The site on this SET domain-containing protein from an Opitutae bacterium posed a mixed chemical problem. A strand edge offered backbone hydrogen bonds, neighbouring helices exposed nonpolar side chains, and charged residues bordered both, so one small binder had to complement several kinds of surface.

The target sequence was: MSTWDVTTRPSAISGQGLFATRAFYPSEIIVPYLGKVLTSRPVKSSESSATYILEIKPGLWIDGSDTENPARSANHSCEPTAELVMNETENFANLRASSHILSGDEITFDYGFSLSESLFNPCTCGKMSCAGKIIAEPLRPALRRHLRFIRRRD

The starting minibinder, of 67 residues, was: MNIYIRAGRRRATPAQADALVAAVEEADEERDEAGNGYLTVEERVRLFDLDIYDPDSVDDYVERLLR

Structure prediction before any mutation:
Amino acid sequence: MSTWDVTTRPSAISGQGLFATRAFYPSEIIVPYLGKVLTSRPVKSSESSATYILEIKPGLWIDGSDTENPARSANHSCEPTAELVMNETENFANLRASSHILSGDEITFDYGFSLSESLFNPCTCGKMSCAGKIIAEPLRPALRRHLRFIRRRD
Amino acid sequence: MNIYIRAGRRRATPAQADALVAAVEEADEERDEAGNGYLTVEERVRLFDLDIYDPDSVDDYVERLLR
């Protein structure tokens, strides 16, 4: 029995996904992004081949890899239904609905990846505007330019 | 590779991202014209992985990496 109004189940986007069990209205807080607060730059370890590390601000991260994190399974989408909202003063984060989310809808957000992070991280969200890579929305034009340059060259 | 969810922090602006891409493309073309081959995928990732919100920093790093 979950204490949150979300559930994890297989996703058409990738692996597992986070799904609403009730309606959420725009600006409504859905769930927190929970985890250990880190003050040293995290490095890959043998226990963590994939990371759910959230950078709250320079020098401070949250390791959201623990299953106690209710936001853990939320996928990236190029047309997300939610956003990650950070409080840099008190060092916490929440997923907040950015559109009207219906019960049964997948909860997604923009992971905010940089150009370098995008190059090895394909996006399969299936949305019409999908960039093909997990990339922060404002960086899509630069990514497209680069990908066109590489294709023409090859 | 450590991958961070950033929600807008330390992210290049669209203009900075365009400038970085242009610099990398120019470096590719210069190396090709000199017969040194294109930048490898790994080299491009490292250039894009600069903690870069400073255009002067980008130019210096690109030159150093290519030497």

All structures and binding effects described here were predicted by computation, and none was measured. Initially, the binder's N-terminal loop paired with the target strand at Ile53 and Glu55. Its first helix lay against target Arg145, His146 and Phe149, and its second against target Leu115, Ser116, Leu119 and Phe120. Each round introduced replacements into the baseline, the best design up to that point.

In round 1, replacing isoleucine 5 with arginine, together with leucine 20 to glycine, aspartate 32 to alanine and valine 45 to aspartate, was a predicted loss for binding. Binder Ile5 had nestled among target Leu54, Phe109 and Tyr111, and binder Val45 against target Leu119 and Phe120. Burying charges there was plausibly costly, but the variant could not be placed reliably, and it was discarded.

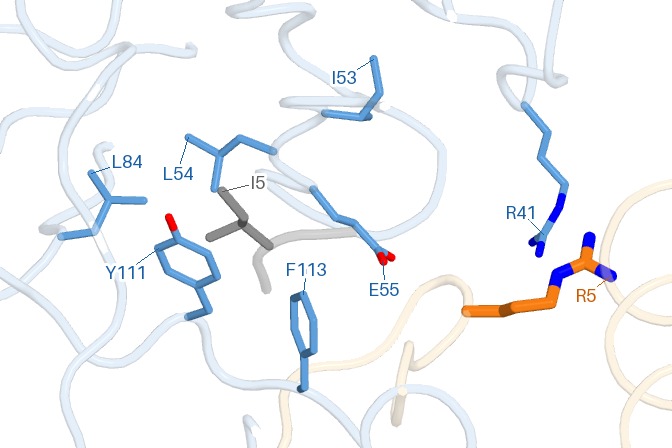
Isoleucine 5 to arginine, overlaid on the earlier pose near target Leu54 and Tyr111, with the old side chain gray, the new orange and target residues blue. Each close-up shows one of several predicted models, with close polar atoms joined by dashes; the text counts only contacts that most of the models share.

In round 2, asparagine 2 to aspartate, valine 41 to aspartate and phenylalanine 48 to leucine were expected to raise affinity. Binder Asp2 formed a salt bridge with target Arg41, while the smaller Leu48 retained target Leu115, Ser116 and His146 but lost Leu119. Binder position 41 relinquished target Phe120. The new charge pair may have outweighed the lost packing, and all three replacements entered the baseline.

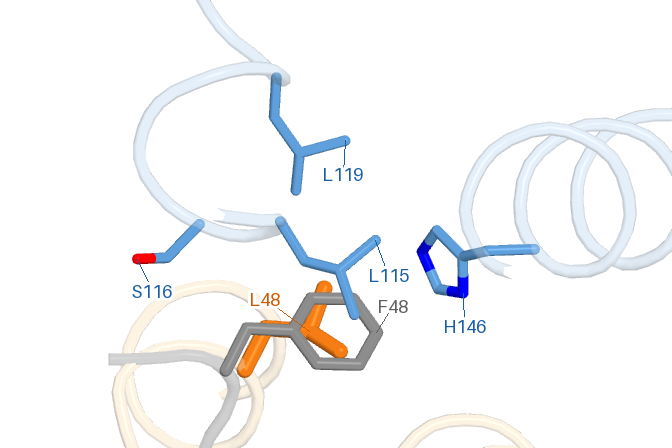
Phenylalanine 48 to leucine, beside target Leu115, Ser116, Leu119 and His146.

Round 3 evaluated arginine 44 to tyrosine with leucine 48 to tyrosine, and the prediction was unfavorable. Binder position 44 lost target Ile150, keeping His146, and position 48 kept only target Leu115. The salt bridge from binder Asp18 to target Arg145 also disappeared. The rigid phenolic rings apparently fitted this surface less well, and the baseline stood.

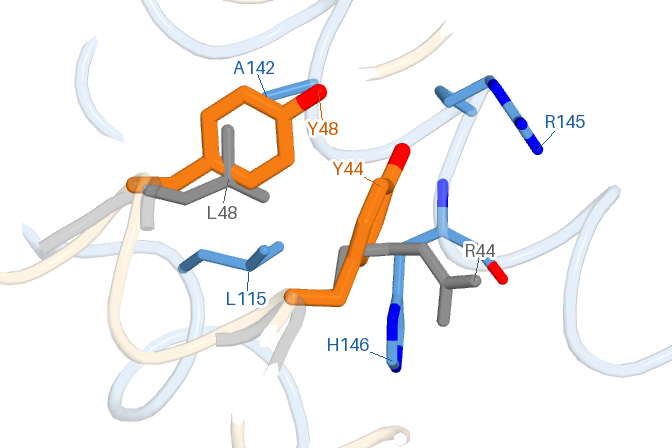
Arginine 44 and leucine 48 to tyrosine, near target Leu115 and His146, with the old binder overlaid on the new pose.

With isoleucine 3 to asparagine and valine 24 to tryptophan in round 4, predicted binding weakened sharply. Binder Ile3 had rested on target Phe113, whereas Val24 had no persistent partner. No dependable complex emerged to show which replacement was responsible, and the pair was set aside.

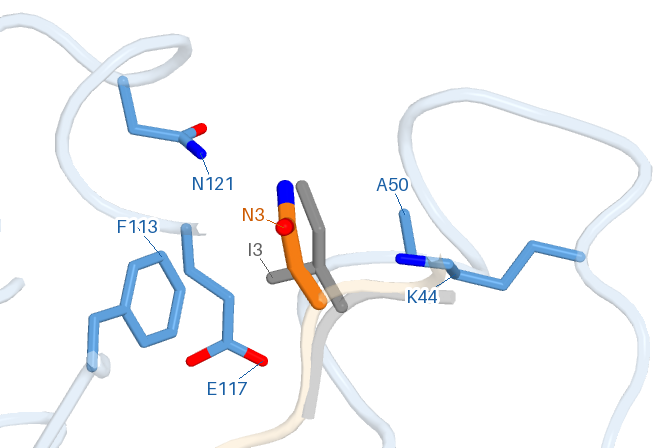
Isoleucine 3 to asparagine, near target Phe113, Glu117 and Asn121.

In round 5, valine 21 to alanine and glutamate 29 to arginine left the modelled hold looser than the baseline's. Binder Val21 had fitted against target Ala142, Arg145 and His146, a surface that alanine scarcely reached, and binder position 29 lost target Phe149. Reduced packing along this target helix was the likely cost, and neither replacement was kept.

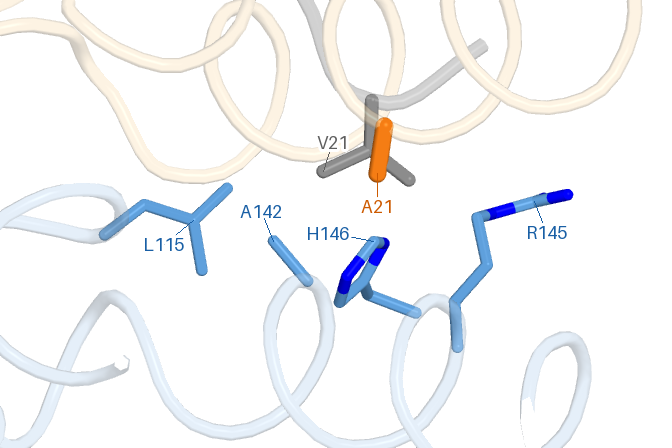
Valine 21 to alanine, facing target Ala142, Arg145 and His146.

In round 6, valine 24 to tryptophan with tyrosine 38 to proline was a computed gain for binding. The large indole reached target Leu115, Leu119 and His146, plausibly burying surface that valine could not. Binder position 38 released target Arg153, whose salt bridge passed from binder Asp28 to Asp32. Both replacements were carried forward; the contrast with round 4 suggested that tryptophan's value depended on the accompanying changes.

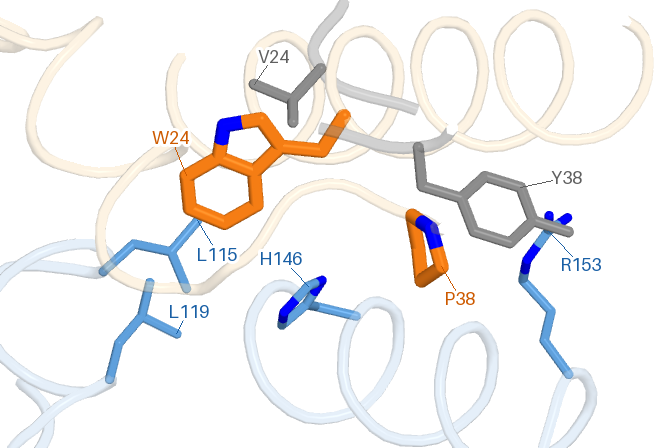
Valine 24 to tryptophan and tyrosine 38 to proline, with target Leu115, Leu119, His146 and Arg153.

In round 7, tyrosine 4 to alanine and alanine 22 to valine were expected to leave affinity essentially intact. Binder Tyr4 had lain against target Pro42, Ile53 and Trp61; alanine instead met target Phe113 and Glu117 and hydrogen-bonded through its backbone to Thr51. This loop rearrangement may have compensated for the missing ring, while binder position 22 remained peripheral. The baseline was retained.

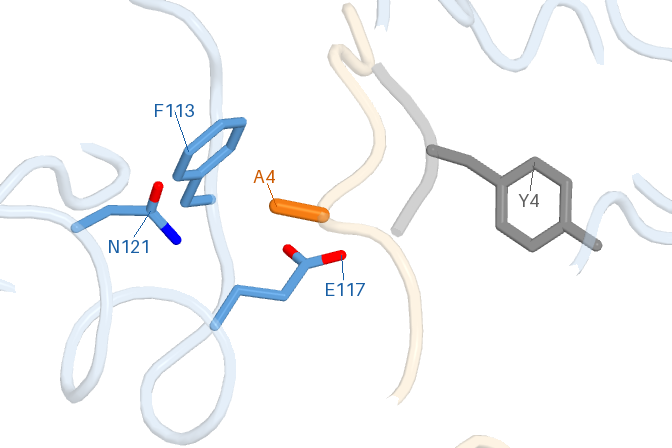
Tyrosine 4 to alanine, near target Phe113 and Glu117, with the old binder overlaid on the new pose.

Round 8 assessed aspartate 2 to asparagine, isoleucine 3 to aspartate, leucine 20 to alanine and arginine 44 to lysine, and the prediction was strongly unfavorable. The original residues had engaged target Lys44, Phe113, Leu115 and the Leu119/His146 patch, respectively. Several supports may have weakened together, but the variant lacked a credible bound arrangement to confirm this and was dropped.

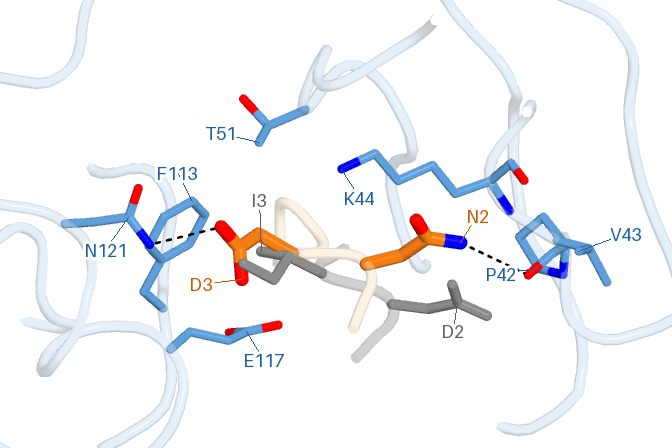
Aspartate 2 to asparagine and isoleucine 3 to aspartate, near target Lys44, Thr51 and Phe113.

With isoleucine 3 to aspartate and arginine 11 to glutamate in round 9, predicted binding held about steady. Binder Asp3 still contacted target Phe113, despite approaching the like charge of Glu117, and binder position 11 lost target Ala136. Neither original side chain appeared essential, although the baseline remained unchanged.

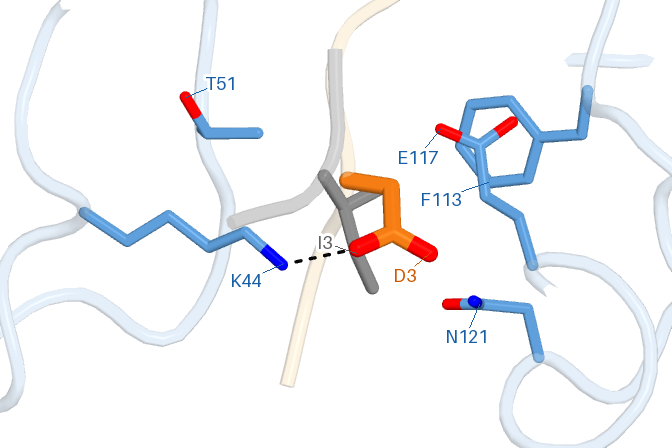
Isoleucine 3 to aspartate, beside target Phe113 and Glu117.

In round 10, glycine 8 to alanine, glutamate 25 to lysine, aspartate 41 to asparagine and arginine 44 to tyrosine left the computed hold far looser. Binder Glu25 had paired with target Arg145, so lysine probably turned attraction into repulsion. Binder Asp41 and Arg44 had both leaned on target Leu119. With the variant's placement uncertain, the causes could not be separated, and nothing was adopted.

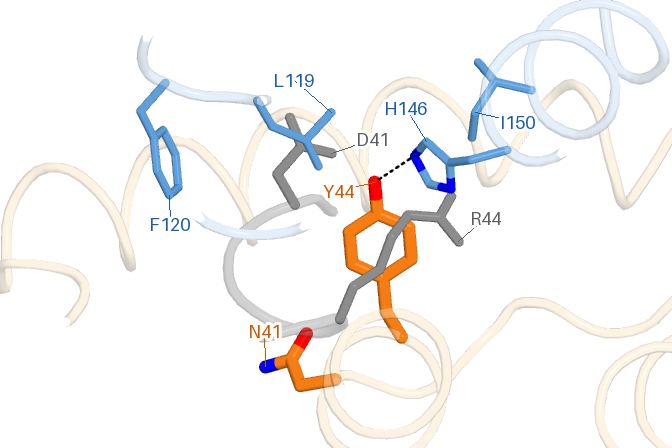
Arginine 44 to tyrosine and aspartate 41 to asparagine, near target Leu119, Phe120 and His146.

In round 11, isoleucine 3 to tyrosine, glutamate 25 to tyrosine and aspartate 28 to glutamate amounted to a large predicted loss. Binder Tyr3 spread over target Phe113, Glu117 and Asn121, but binder Tyr25 exchanged the salt bridge to target Arg145 for packing and a hydrogen bond to its backbone. The binder's longer Glu28 only grazed target Phe149 and Arg153. Poorer anchoring of the first helix seemed a likely cause, and the baseline stood.

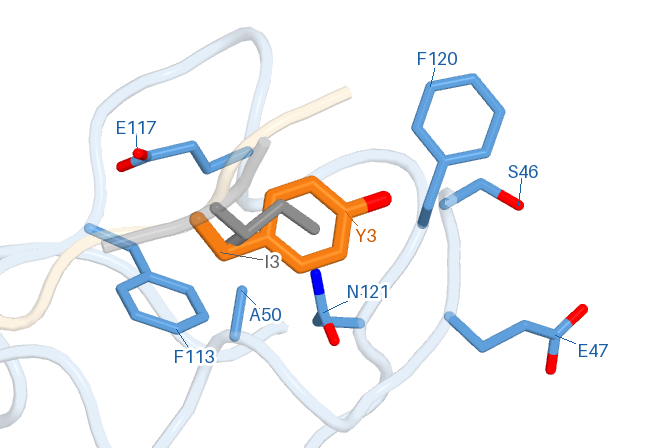
Isoleucine 3 to tyrosine, among target Phe113, Glu117 and Asn121.

In round 12, arginine 10 to proline and arginine 11 to aspartate were expected to increase affinity. Binder Arg10 had lacked a stable partner, whereas proline settled against target Ala136 and Leu139. Binder position 11 gave up target Ala136 and merely brushed Ser114. Proline may have supplied both nonpolar contact and a stiffer loop, and the pair joined the baseline.

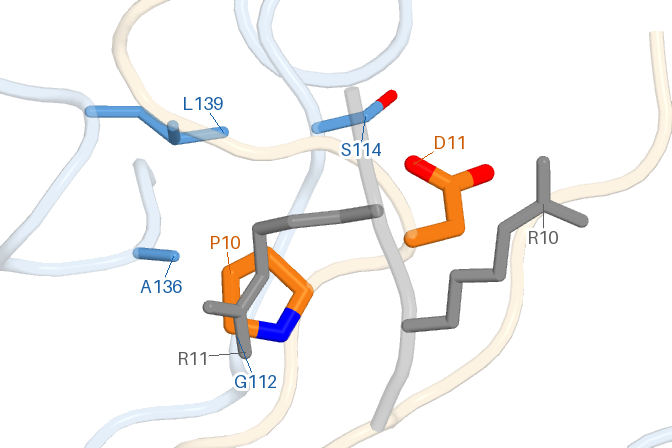
Arginine 10 to proline and arginine 11 to aspartate, near target Ser114, Ala136 and Leu139, with the old binder overlaid on the new pose.

Round 13 evaluated isoleucine 3 to asparagine, aspartate 32 to alanine, valine 45 to alanine and leucine 48 to histidine, and the prediction was favorable. Binder Asn3 kept target Phe113 and hydrogen-bonded to Asn121, while binder His48 hydrogen-bonded to target Ser116. The alanines made little contact, but binder Asp18 and Asp28 regained their salt bridges to target Arg145 and Arg153. Better polar complementarity probably helped, and all four were retained, including the asparagine that had fared poorly in the context of round 4.

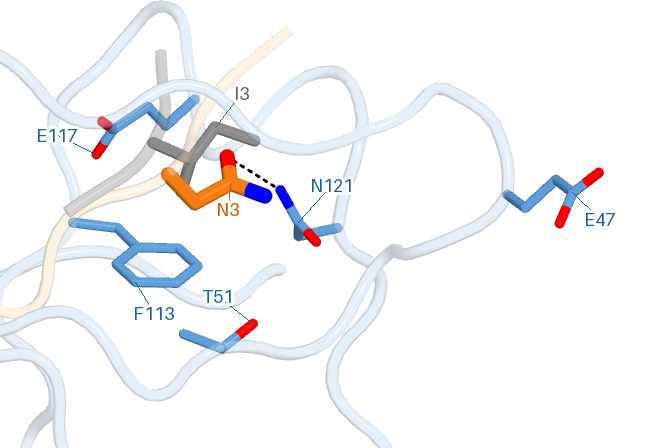
Isoleucine 3 to asparagine, with target Thr51, Phe113 and Asn121.

With isoleucine 5 to valine, aspartate 18 to leucine and leucine 20 to proline in round 14, modelled binding weakened greatly. Binder Val5 preserved the strand pairing, but Leu18 could not form the salt bridge to target Arg145, and binder Pro20 lost target Leu115. The binder shifted, losing hydrogen bonds to target Tyr111 and Asn121, perhaps because proline distorted its first helix. The variant was rejected.

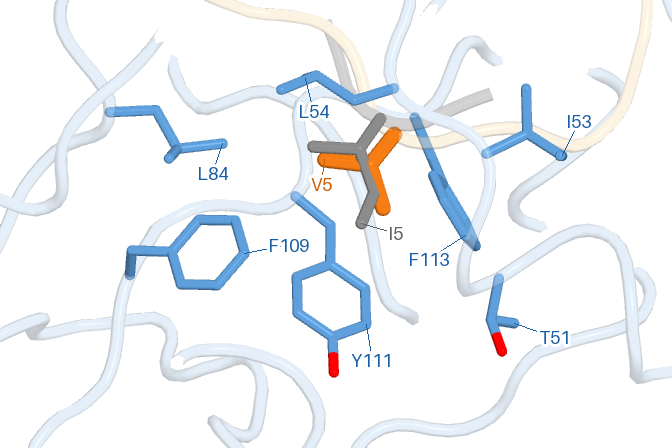
Isoleucine 5 to valine, among target Leu54, Phe109 and Tyr111.

In round 15, alanine 12 to aspartate and aspartate 28 to threonine loosened the predicted hold. Binder position 12 remained marginal, while Thr28 kept its contact with target Phe149 but lost the packing and salt bridge with target Arg153. That missing charge pair offered the simplest explanation, and the baseline was kept.

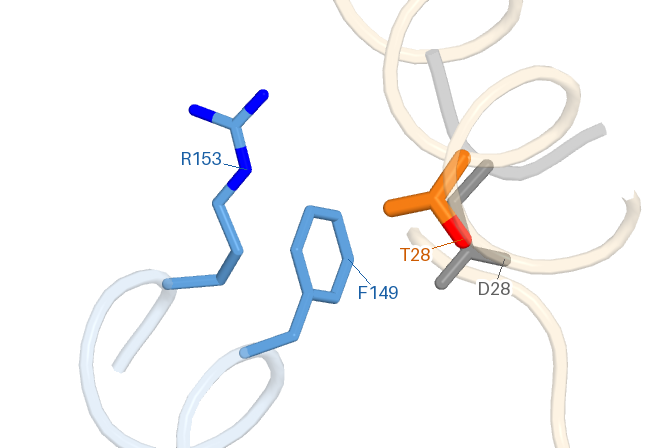
Aspartate 28 to threonine, beside target Phe149 and Arg153.

In round 16, leucine 20 to isoleucine with alanine 27 to valine was a predicted gain for binding. Binder Ile20 only skimmed target Leu115, and binder Val27 made no lasting contact, so their own contacts did not explain the result. The benefit may have been indirect, since binder His48 now reached target Leu115 and binder Asp49 hydrogen-bonded to target Ser116. Both replacements were kept.

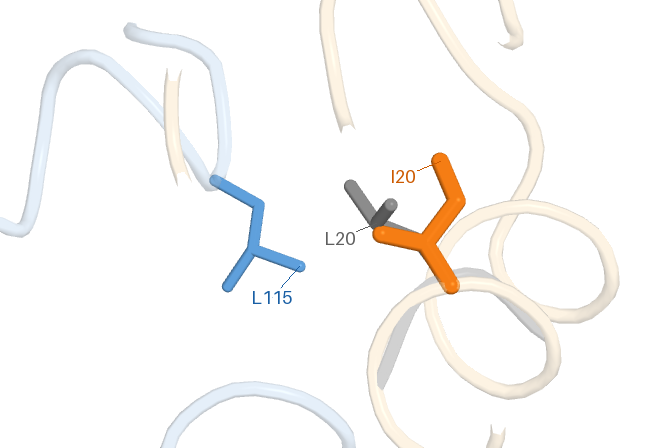
Leucine 20 to isoleucine, beside target Leu115.

The design from round 16 was the best overall, with a confidently modelled interface and far better predicted binding than the start. Its sequence was: MDNYIRAGRPDATPAQADAIVAAWEEVDEERAEAGNGPLTDEERARLHDLDIYDPDSVDDYVERLLR

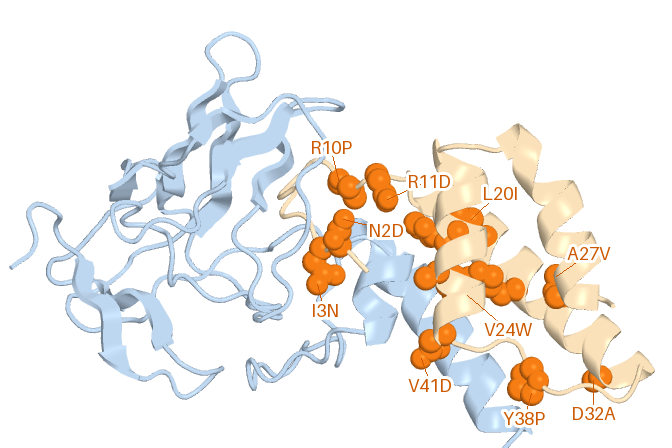
The final complex, with the target pale blue, the binder pale orange and side chains that differ from the start as orange spheres.

Taken together, the predictions favored a binder loop whose backbone paired with target Ile53, Glu55 and Tyr111. Within it, a nonpolar Ile5 lay against target Leu54 and Phe109, binder Arg6 and Arg9 met the target's glutamates, and binder Pro10 covered target Ala136 and Leu139. On the first helix they favored hydrophobic bulk at Val21 and Trp24, around target His146, flanked by acidic side chains at binder positions 18, 25 and 28 for target Arg145 and Arg153. On the second, they favored Asp41, Arg44 and a small Ala45 over target Leu119 and Phe120, with hydrogen-bonding side chains at binder positions 48 and 49 for target Ser116.

The predictions disfavored combinations that put charge at binder positions 5 and 45, shortened Val21, removed the acids at 18, 25 or 28, replaced Arg44, or introduced glycine, alanine or proline at position 20. Because every round combined replacements, these preferences remained inferences about residues in context.